Engineer: The surface this nanobody covers is a mostly helical patch, with adjoining loops, on a DUF3253 domain-containing protein from Paracoccus.

The target sequence is: MPALLEDPARCRHAQPSRHLRALRRGPGVNDDDLRGAILARVAGLRAGTSLCPSQVARDLAEDWRPLMTPLRRVALEMAGQGRIAVTQKGRPAGPDPRGPIRLGRV

The starting nanobody is: QVQLQESGGGLVQPGGSLRLSCIASGRTSSLYIMGWFRQVPGKERTFVSGISLKRDFAYYVNSVKGRFTISRDRAKNTVYLQMNSLKPEDTAVYYCAAIDPSSGRVYWGQGTQVTVSS

Structure prediction before any mutation:
């Protein structure tokens, strides 16, 4: 039910022109920063709600799109450890999901 | 066990400034991130700003970028939130949070009221 209220289209994982921007953005954010930022956002959620991973990436950088791939990887690792929930269309995501994901509390 | 104590809230006019403080005590060595959340009555608690305690890397929700600055004093186990150019929509109870990512444990303070009003 939360997935219907939080339109998945707002969580688009688009990569239309990363080649130029990636070259100009140095990697200041590491995996521990990503894990911490994910936990910070998830800690504020009400039960049964979720958030788009791009909200976490935008917290960490103005040029946030290069963070989306490593953030997705880290989020899925954390979900496999039972530390957060990762869903698609309100259902638990598998180990290697395709398409947009949502982050939530366990 | 970690305890967090916020201070520095109050009443301020639009355009004004406040500086919040959060002192962490107890078993703080495992903490990785400290941050600030805020809550308006009847709504969920929302993220405002965070700082990595190992890297001093600061980050912010978009609505406060350029107006709020998070910083810390390692010697005092204290995190600060400098809030400038305050707007009525910044009115909320502000909570300090500390996060241990290895356990997933989140510690919360009791909150400090910030009111921005003419």
């Amino acid at each position: 039910m939360p997935a219907l209220l939080e339109d998945p289209a707002r969580c688009r994982h688009a990569q239309p022109s990363r080649h130029l921007r990636a070259l100009r953005r140095g990697p200041g954010v590491n995996d521990d920063d990503l894990r911490g930022a994910i936990l910070a956002r998830v800690a504020g959620l009400r039960a049964g709600t979720s958030l788009c991973p791009s909200q976490v990436a935008r917290d960490l950088a103005e040029d946030w799109r290069p963070l989306m791939t490593p953030l997705r990887r880290v989020a899925l690792e954390m979900a496999g450890q039972g530390r957060i929930a990762v869903t698609q269309k309100g259902r638990p995501a598998g180990p290697d999901p395709r398409g947009p994901i949502r982050l939530g509390r366990v | 066990q970690v305890q967090l104590q916020e201070s520095g809230g109050g009443l301020v006019q639009p355009g004004g400034s406040l500086r919040l403080s959060c002192i962490a005590s107890g078993r703080t060595s495992s903490l990785y991130i400290m941050g600030w959340f805020r809550q308006v009555p009847g709504k969920e608690r929302t993220f405002v700003s965070g700082i990595s305690l190992k890297r001093d890397f600061a980050y912010y929700v978009n609505s406060v970028k350029g107006r709020f600055t998070i910083s810390r004093d390692r010697a005092k186990n204290t995190v600060y939130l400098q809030m400038n150019s305050l707007k009525p929509e910044d009115t909320a109870v502000y909570y300090c949070a500390a996060i241990d990512p290895s356990s997933g444990r989140v510690y919360w303070g009791q909150g400090t009221q910030v009111t921005v009003s003419s």

How do the two meet?

Analyst: The structures and every shift in binding described here come from computation, with no measurement to confirm them. Numbering is sequential along each chain and follows no antibody scheme.

One target helix runs from acidic D32 and D33 through G36, A37, L39, A40 and A43. The binder's CDR1 and CDR2 meet the acidic end, and CDR2 also reaches target D59 and L60. CDR3 lies by target L39 and the loop residue R83, while framework residues F37, E44 and F47 cover the stretch from target A40 to R46.

Engineer: What happens with P101Q, in CDR3?

Analyst: Predicted binding is much stronger, and this mutant becomes the running best. The proline's backbone hydrogen-bonds to target R83, whereas the glutamine only grazes that residue. Binder Y32 gains contact with target G36 and L39, while binder I99 and W108 lose target A40 and A43, respectively. Removing proline may let the loop settle differently, but the contacts do not explain so large a gain.

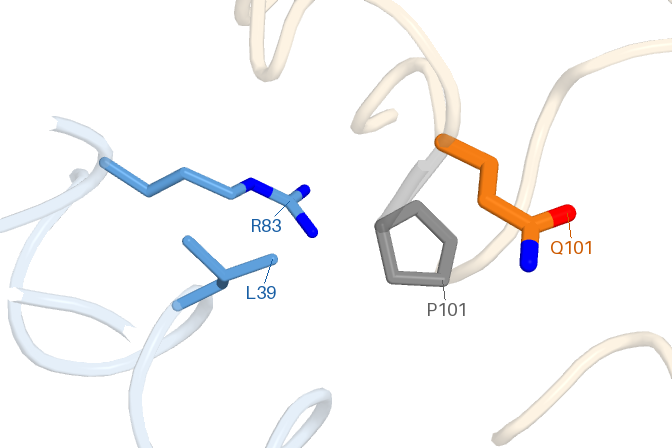
P101Q is shown near target L39 and R83, with the old side chain in gray, the new one in orange and target residues in blue. The close-ups each come from a single predicted structure, whose polar contacts are dashed; the text goes by what most predictions agree on, which may be fewer bonds.

Engineer: And G104A, further along that loop?

Analyst: It is predicted to be neutral and is not kept. The glycine brushes target R83, and the added methyl group brings only a glancing contact with target L39.

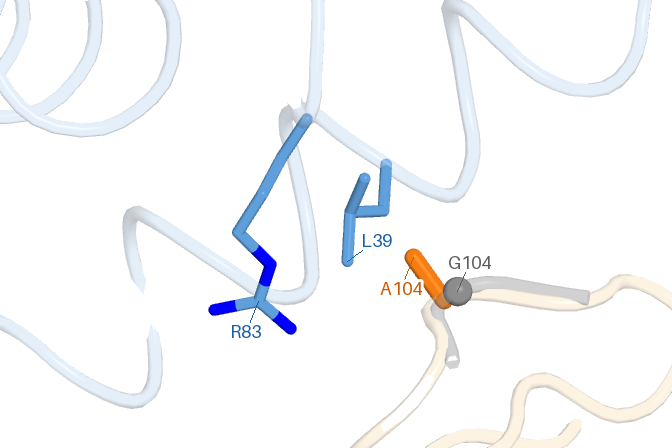
G104A is shown beside target L39 and R83.

Engineer: What about F57E/I99W/V106F?

Analyst: Predicted binding is much weaker, so the running best stays. Beforehand, F57 in CDR2 rests against target V29, D33 and L60, and in CDR3, I99 meets target L39 and V106 meets target A43. The mutant cannot be placed reliably on the target, so its contacts are unknown. A carboxylate near target D33 or larger rings against the helix could each be costly.

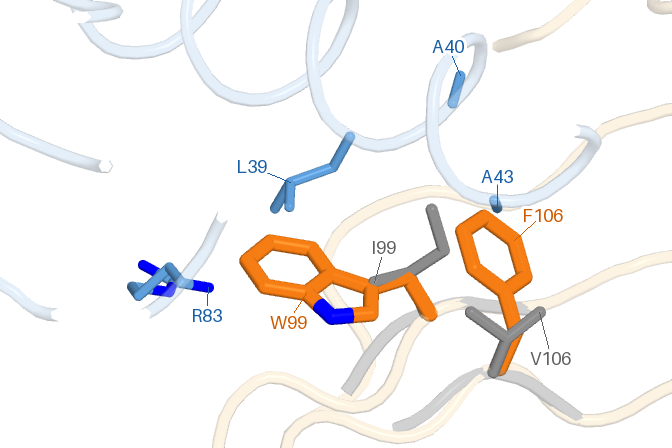
I99W and V106F are laid onto the earlier design's pose, beside target L39, A40, A43 and R83.

Engineer: How does I33V/D100N fare?

Analyst: The pair is predicted to be beneficial and joins P101Q in the running best. In CDR1, valine sits against target G36 just as isoleucine does, and binder Y32 loses its contact with that glycine. Position 100 in CDR3 has no lasting contact as either aspartate or asparagine. The contacts leave the gain unexplained, and neither mutation can be credited alone.

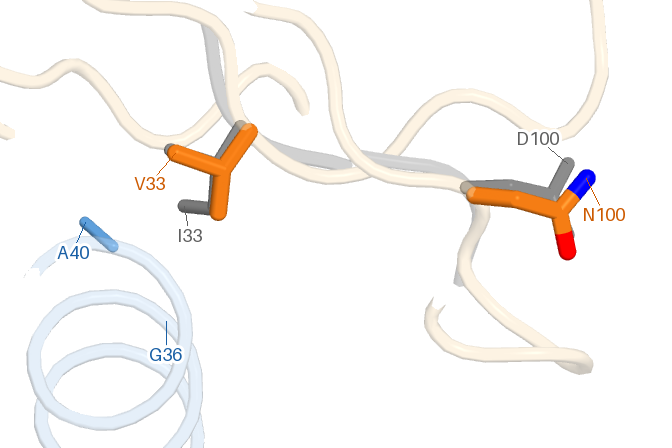
I33V and D100N are shown with target G36 and A40.

Engineer: What does G104A do on this background?

Analyst: Predicted binding is again about the same, and glycine stays. Here the glycine has no steady partner, while alanine skims target L39 and R83. Binder Y32 regains target G36 without evident benefit.

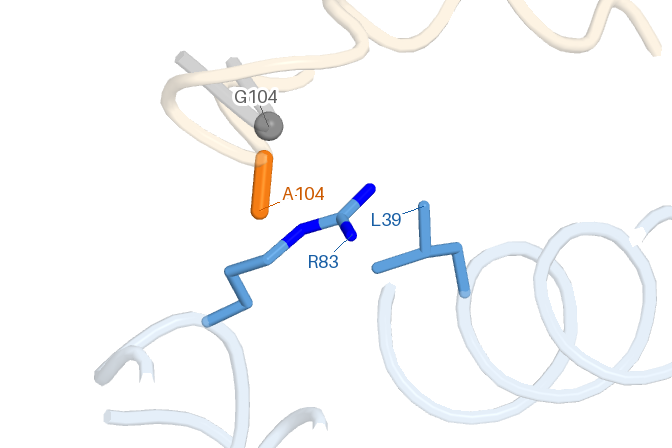
G104A appears next to target L39 and R83.

Engineer: And S52M/Q101I/G104A?

Analyst: Predicted binding is stronger, and all three mutations enter the running best. In CDR2, S52 only brushes target D32 and D33, whereas methionine lies against D33. Q101 on this background has a backbone hydrogen bond to target R83; isoleucine keeps it and also nestles against target D32, R35 and L39. A104 now rests on target L39 and R83.

Elsewhere, binder Y32 gains a hydrogen bond to target D33, and binder E44 trades its salt bridge with target R46 for contact with L45. More nonpolar surface around target L39 is a plausible reason for the gain, though the share of each mutation is unknown.

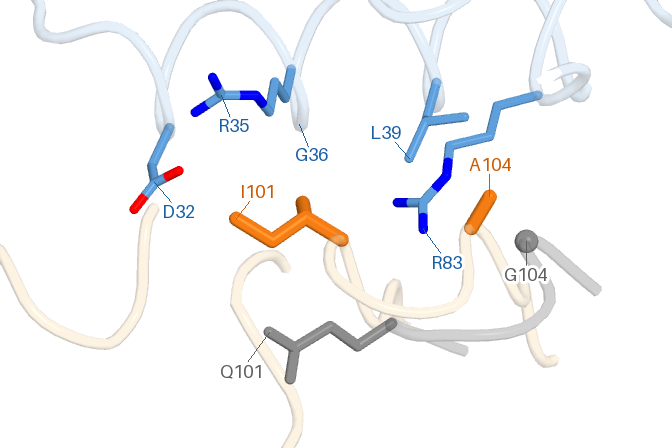
Q101I and G104A are shown among target D32, R35, G36, L39 and R83.

Engineer: What comes of Y59V/S103F?

Analyst: It is predicted to be deleterious and is set aside. Y59 in CDR2 spans target A37, D59 and L60, and the shorter valine no longer reaches A37. In CDR3, phenylalanine lies against target L39 and R83, where serine hardly meets R83. Binder F37 also loses target A40, and the hydrogen bonding of binder Y32 moves from target D33 to D32. The tyrosine's lost reach may outweigh the new ring's contacts, but either mutation could be responsible.

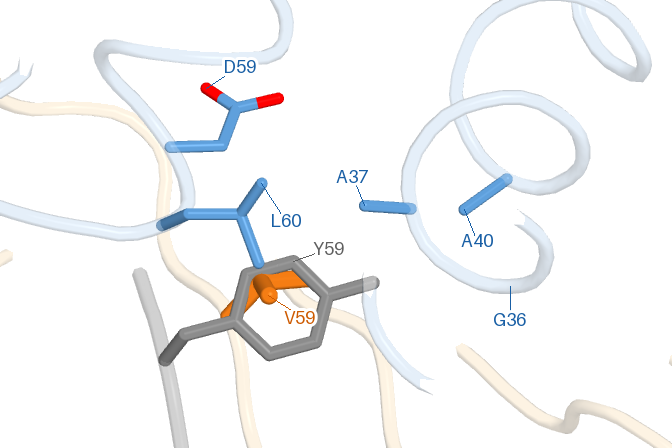
Y59V is shown with target G36, A37, A40, D59 and L60.

Engineer: What does I99W do by itself?

Analyst: Predicted binding is much weaker, so isoleucine stays. Tryptophan keeps the contacts with target L39 and A40 and even adds a hydrogen bond to the backbone of target G36. However, binder I101 loses target L39, and binder E44 loses target L45 and its hydrogen bond to T49. The bulky ring may disturb how the rest of the binder sits against the helix.

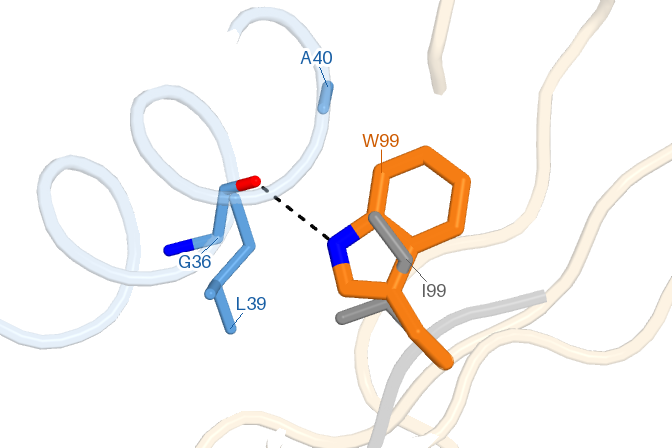
I99W is shown against target G36, L39 and A40.

Engineer: And I99M?

Analyst: This too is predicted to be strongly deleterious and is dropped. Methionine touches the same target residues, L39 and A40. Binder Y32 loses its hydrogen bond to target D33, and binder E44 exchanges target L45 and T49 for a salt bridge with R46. Since both a large ring and a flexible chain fare badly, the site probably favors isoleucine's compact, branched shape.

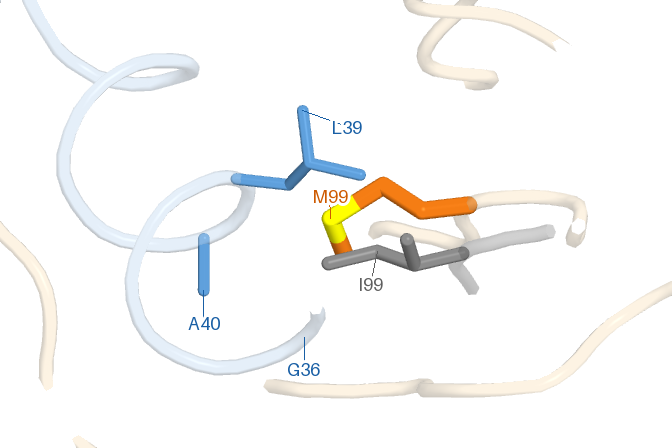
I99M is shown against target G36, L39 and A40.

Engineer: What about S102D, in CDR3?

Analyst: It is predicted to be neutral, and the running best is unchanged. Serine and aspartate both hydrogen-bond to target R83 through the backbone, which may be why the side chain matters little. The new carboxylate forms no salt bridge with that arginine.

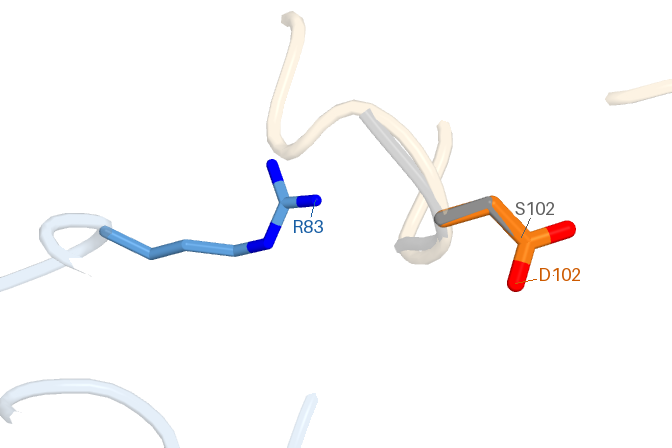
S102D is shown beside target R83.

Engineer: And S103K, next door?

Analyst: Predicted binding is essentially unchanged, so serine stays. Either residue only skims target R83. The position seems peripheral enough to tolerate a positive charge near the arginine.

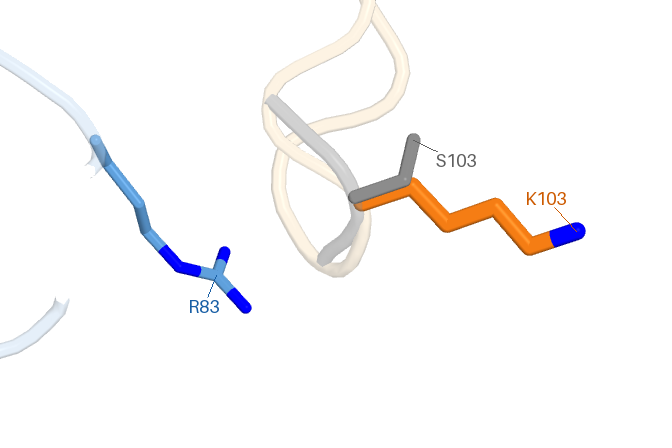
S103K is shown beside target R83.

Engineer: How does R55Y/N100V/A104W compare?

Analyst: Predicted binding is much weaker, and none of these is kept. R55 in CDR2 forms a salt bridge with target D33 and a hydrogen bond to the backbone of target G28; tyrosine offers only a hydrogen bond to D33. Position 100 goes from grazing target L39 to having no steady partner.

Tryptophan at 104 reaches target R35, M78 and R83 but gives up alanine's contact with L39. Binder I101 also loses that leucine, and binder S102 loses its backbone bond to target R83. Both the lost charge pair and a crowded CDR3 are plausible causes, and this mutant cannot separate them.

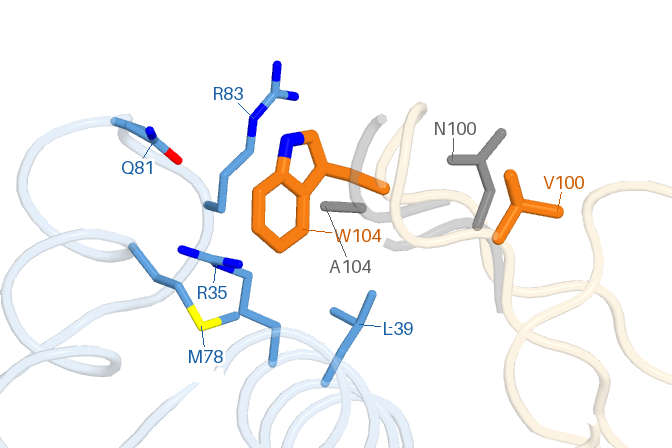
A104W and N100V are shown with target R35, L39, M78, Q81 and R83.

Engineer: What is the effect of I101W?

Analyst: It is predicted to be deleterious, so I101 remains. Isoleucine fits against target D32, R35 and L39, with its backbone bonded to R83, while tryptophan retains only a faint contact with R83. Binder Y32 also loses its hydrogen bond to target D33. The ring is probably too large for the space that isoleucine fills.

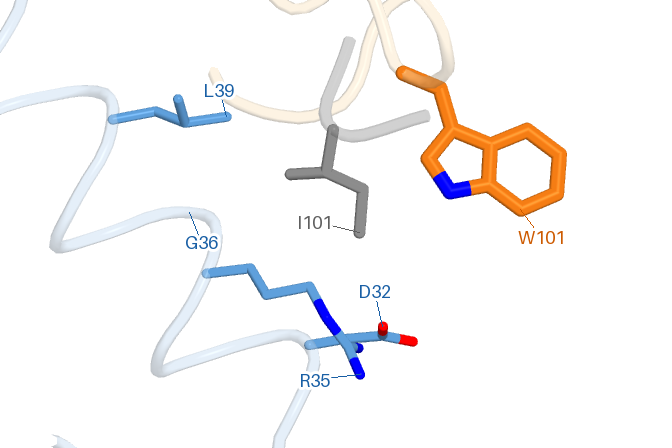
I101W is shown near target D32, R35, G36 and L39.

Engineer: And Y32L/S103P?

Analyst: Predicted binding is weaker, and the running best holds. Y32 in CDR1 lies against target D32 and D33 and hydrogen-bonds to D33. Leucine has no hydroxyl and meets target R35 and G36 instead. Proline at 103 loses serine's faint contact with target R83, and binder E44 loses its hydrogen bonds to target T49 and the R46 backbone, though it gains a salt bridge with R46. The cost could come from the missing tyrosine or a stiffer CDR3.

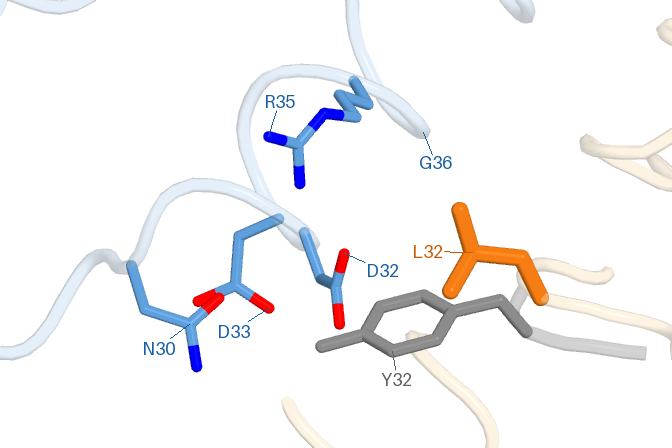
Y32L is shown with target N30, D32, D33, R35 and G36.

Engineer: What about Y32L/A104E?

Analyst: The pair is predicted to be deleterious and is not carried forward. Leucine rests only on target G36, giving up the tyrosine's hold on the aspartates. Glutamate at 104 forms a salt bridge with target R83 but loses alanine's contact with target L39. Whatever the new charge pair contributes, it appears not to cover the losses.

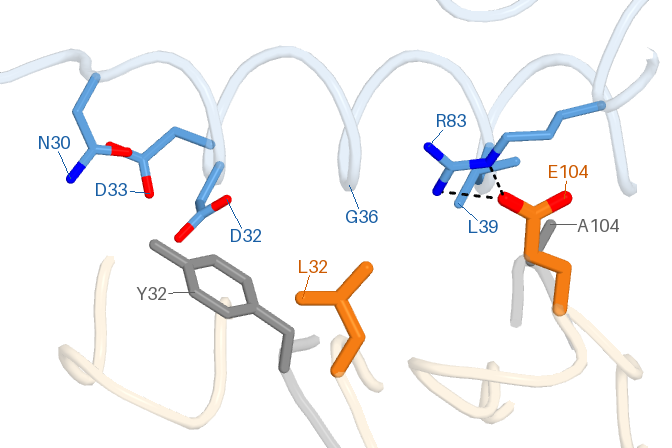
Y32L and A104E are shown with target N30, D32, D33, G36, L39 and R83.

Engineer: And Y32L alone?

Analyst: Predicted binding is weaker, so tyrosine stays. Leucine merely brushes target D32 and G36, and the hydrogen bond to target D33 is gone. Binder R55 also lies less snugly against that aspartate, although binder M52 gains target G36 and A37. This mutation is costly on its own, which suggests that it contributes in both preceding pairs and that this acidic spot suits a ring with a hydrogen-bond donor.

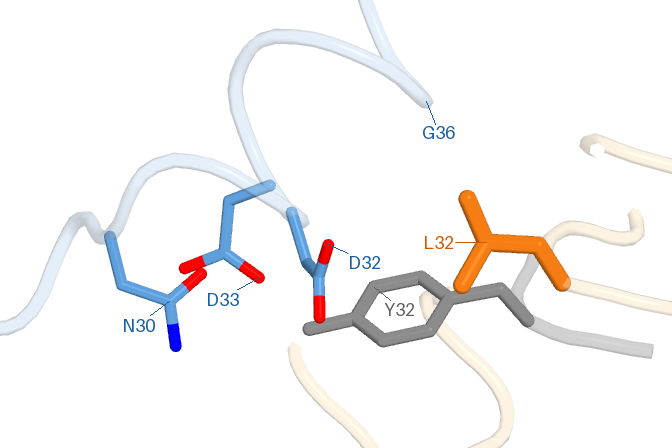
Y32L is shown near target N30, D32, D33 and G36.

Engineer: Which design comes out best overall?

Analyst: It is the one carrying I33V/S52M/D100N/P101I/G104A, with position 101 reached by way of glutamine. Its predicted binding is much stronger than that of the starting nanobody, and its interface is modelled with confidence.

Its sequence is: QVQLQESGGGLVQPGGSLRLSCIASGRTSSLYVMGWFRQVPGKERTFVSGIMLKRDFAYYVNSVKGRFTISRDRAKNTVYLQMNSLKPEDTAVYYCAAINISSARVYWGQGTQVTVSS

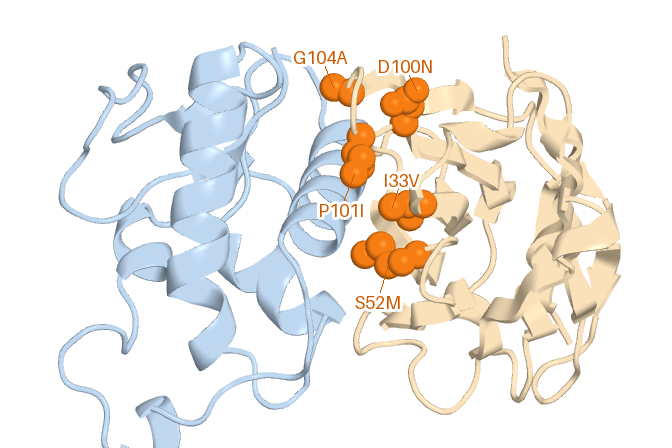
The whole final complex is shown with the target in pale blue, the binder in pale orange and the side chains that differ from the start as orange spheres.

Engineer: What does this target want from a binder?

Analyst: At the acidic end of the helix, the predictions favor polar partners for target D33: tyrosine at binder position 32 and probably arginine at 55, though that residue is only changed alongside others. Around target L39 and A40 they favor compact nonpolar side chains, most clearly isoleucine at binder positions 99 and 101. Alanine at 104 fits there too, but is neutral alone. Binder V33, M52 and N100 arrive in favorable combinations, so their individual value is uncertain.

Binder F57, Y59 and the framework residues F37, E44 and F47 cover much of the remaining surface, while positions 102 and 103 tolerate the charged residues tried. The predictions disfavor tryptophan at 99 or 101, methionine at 99 and leucine at 32. They favor preserving the close fit along the helix over adding a hydrogen bond or salt bridge at its expense.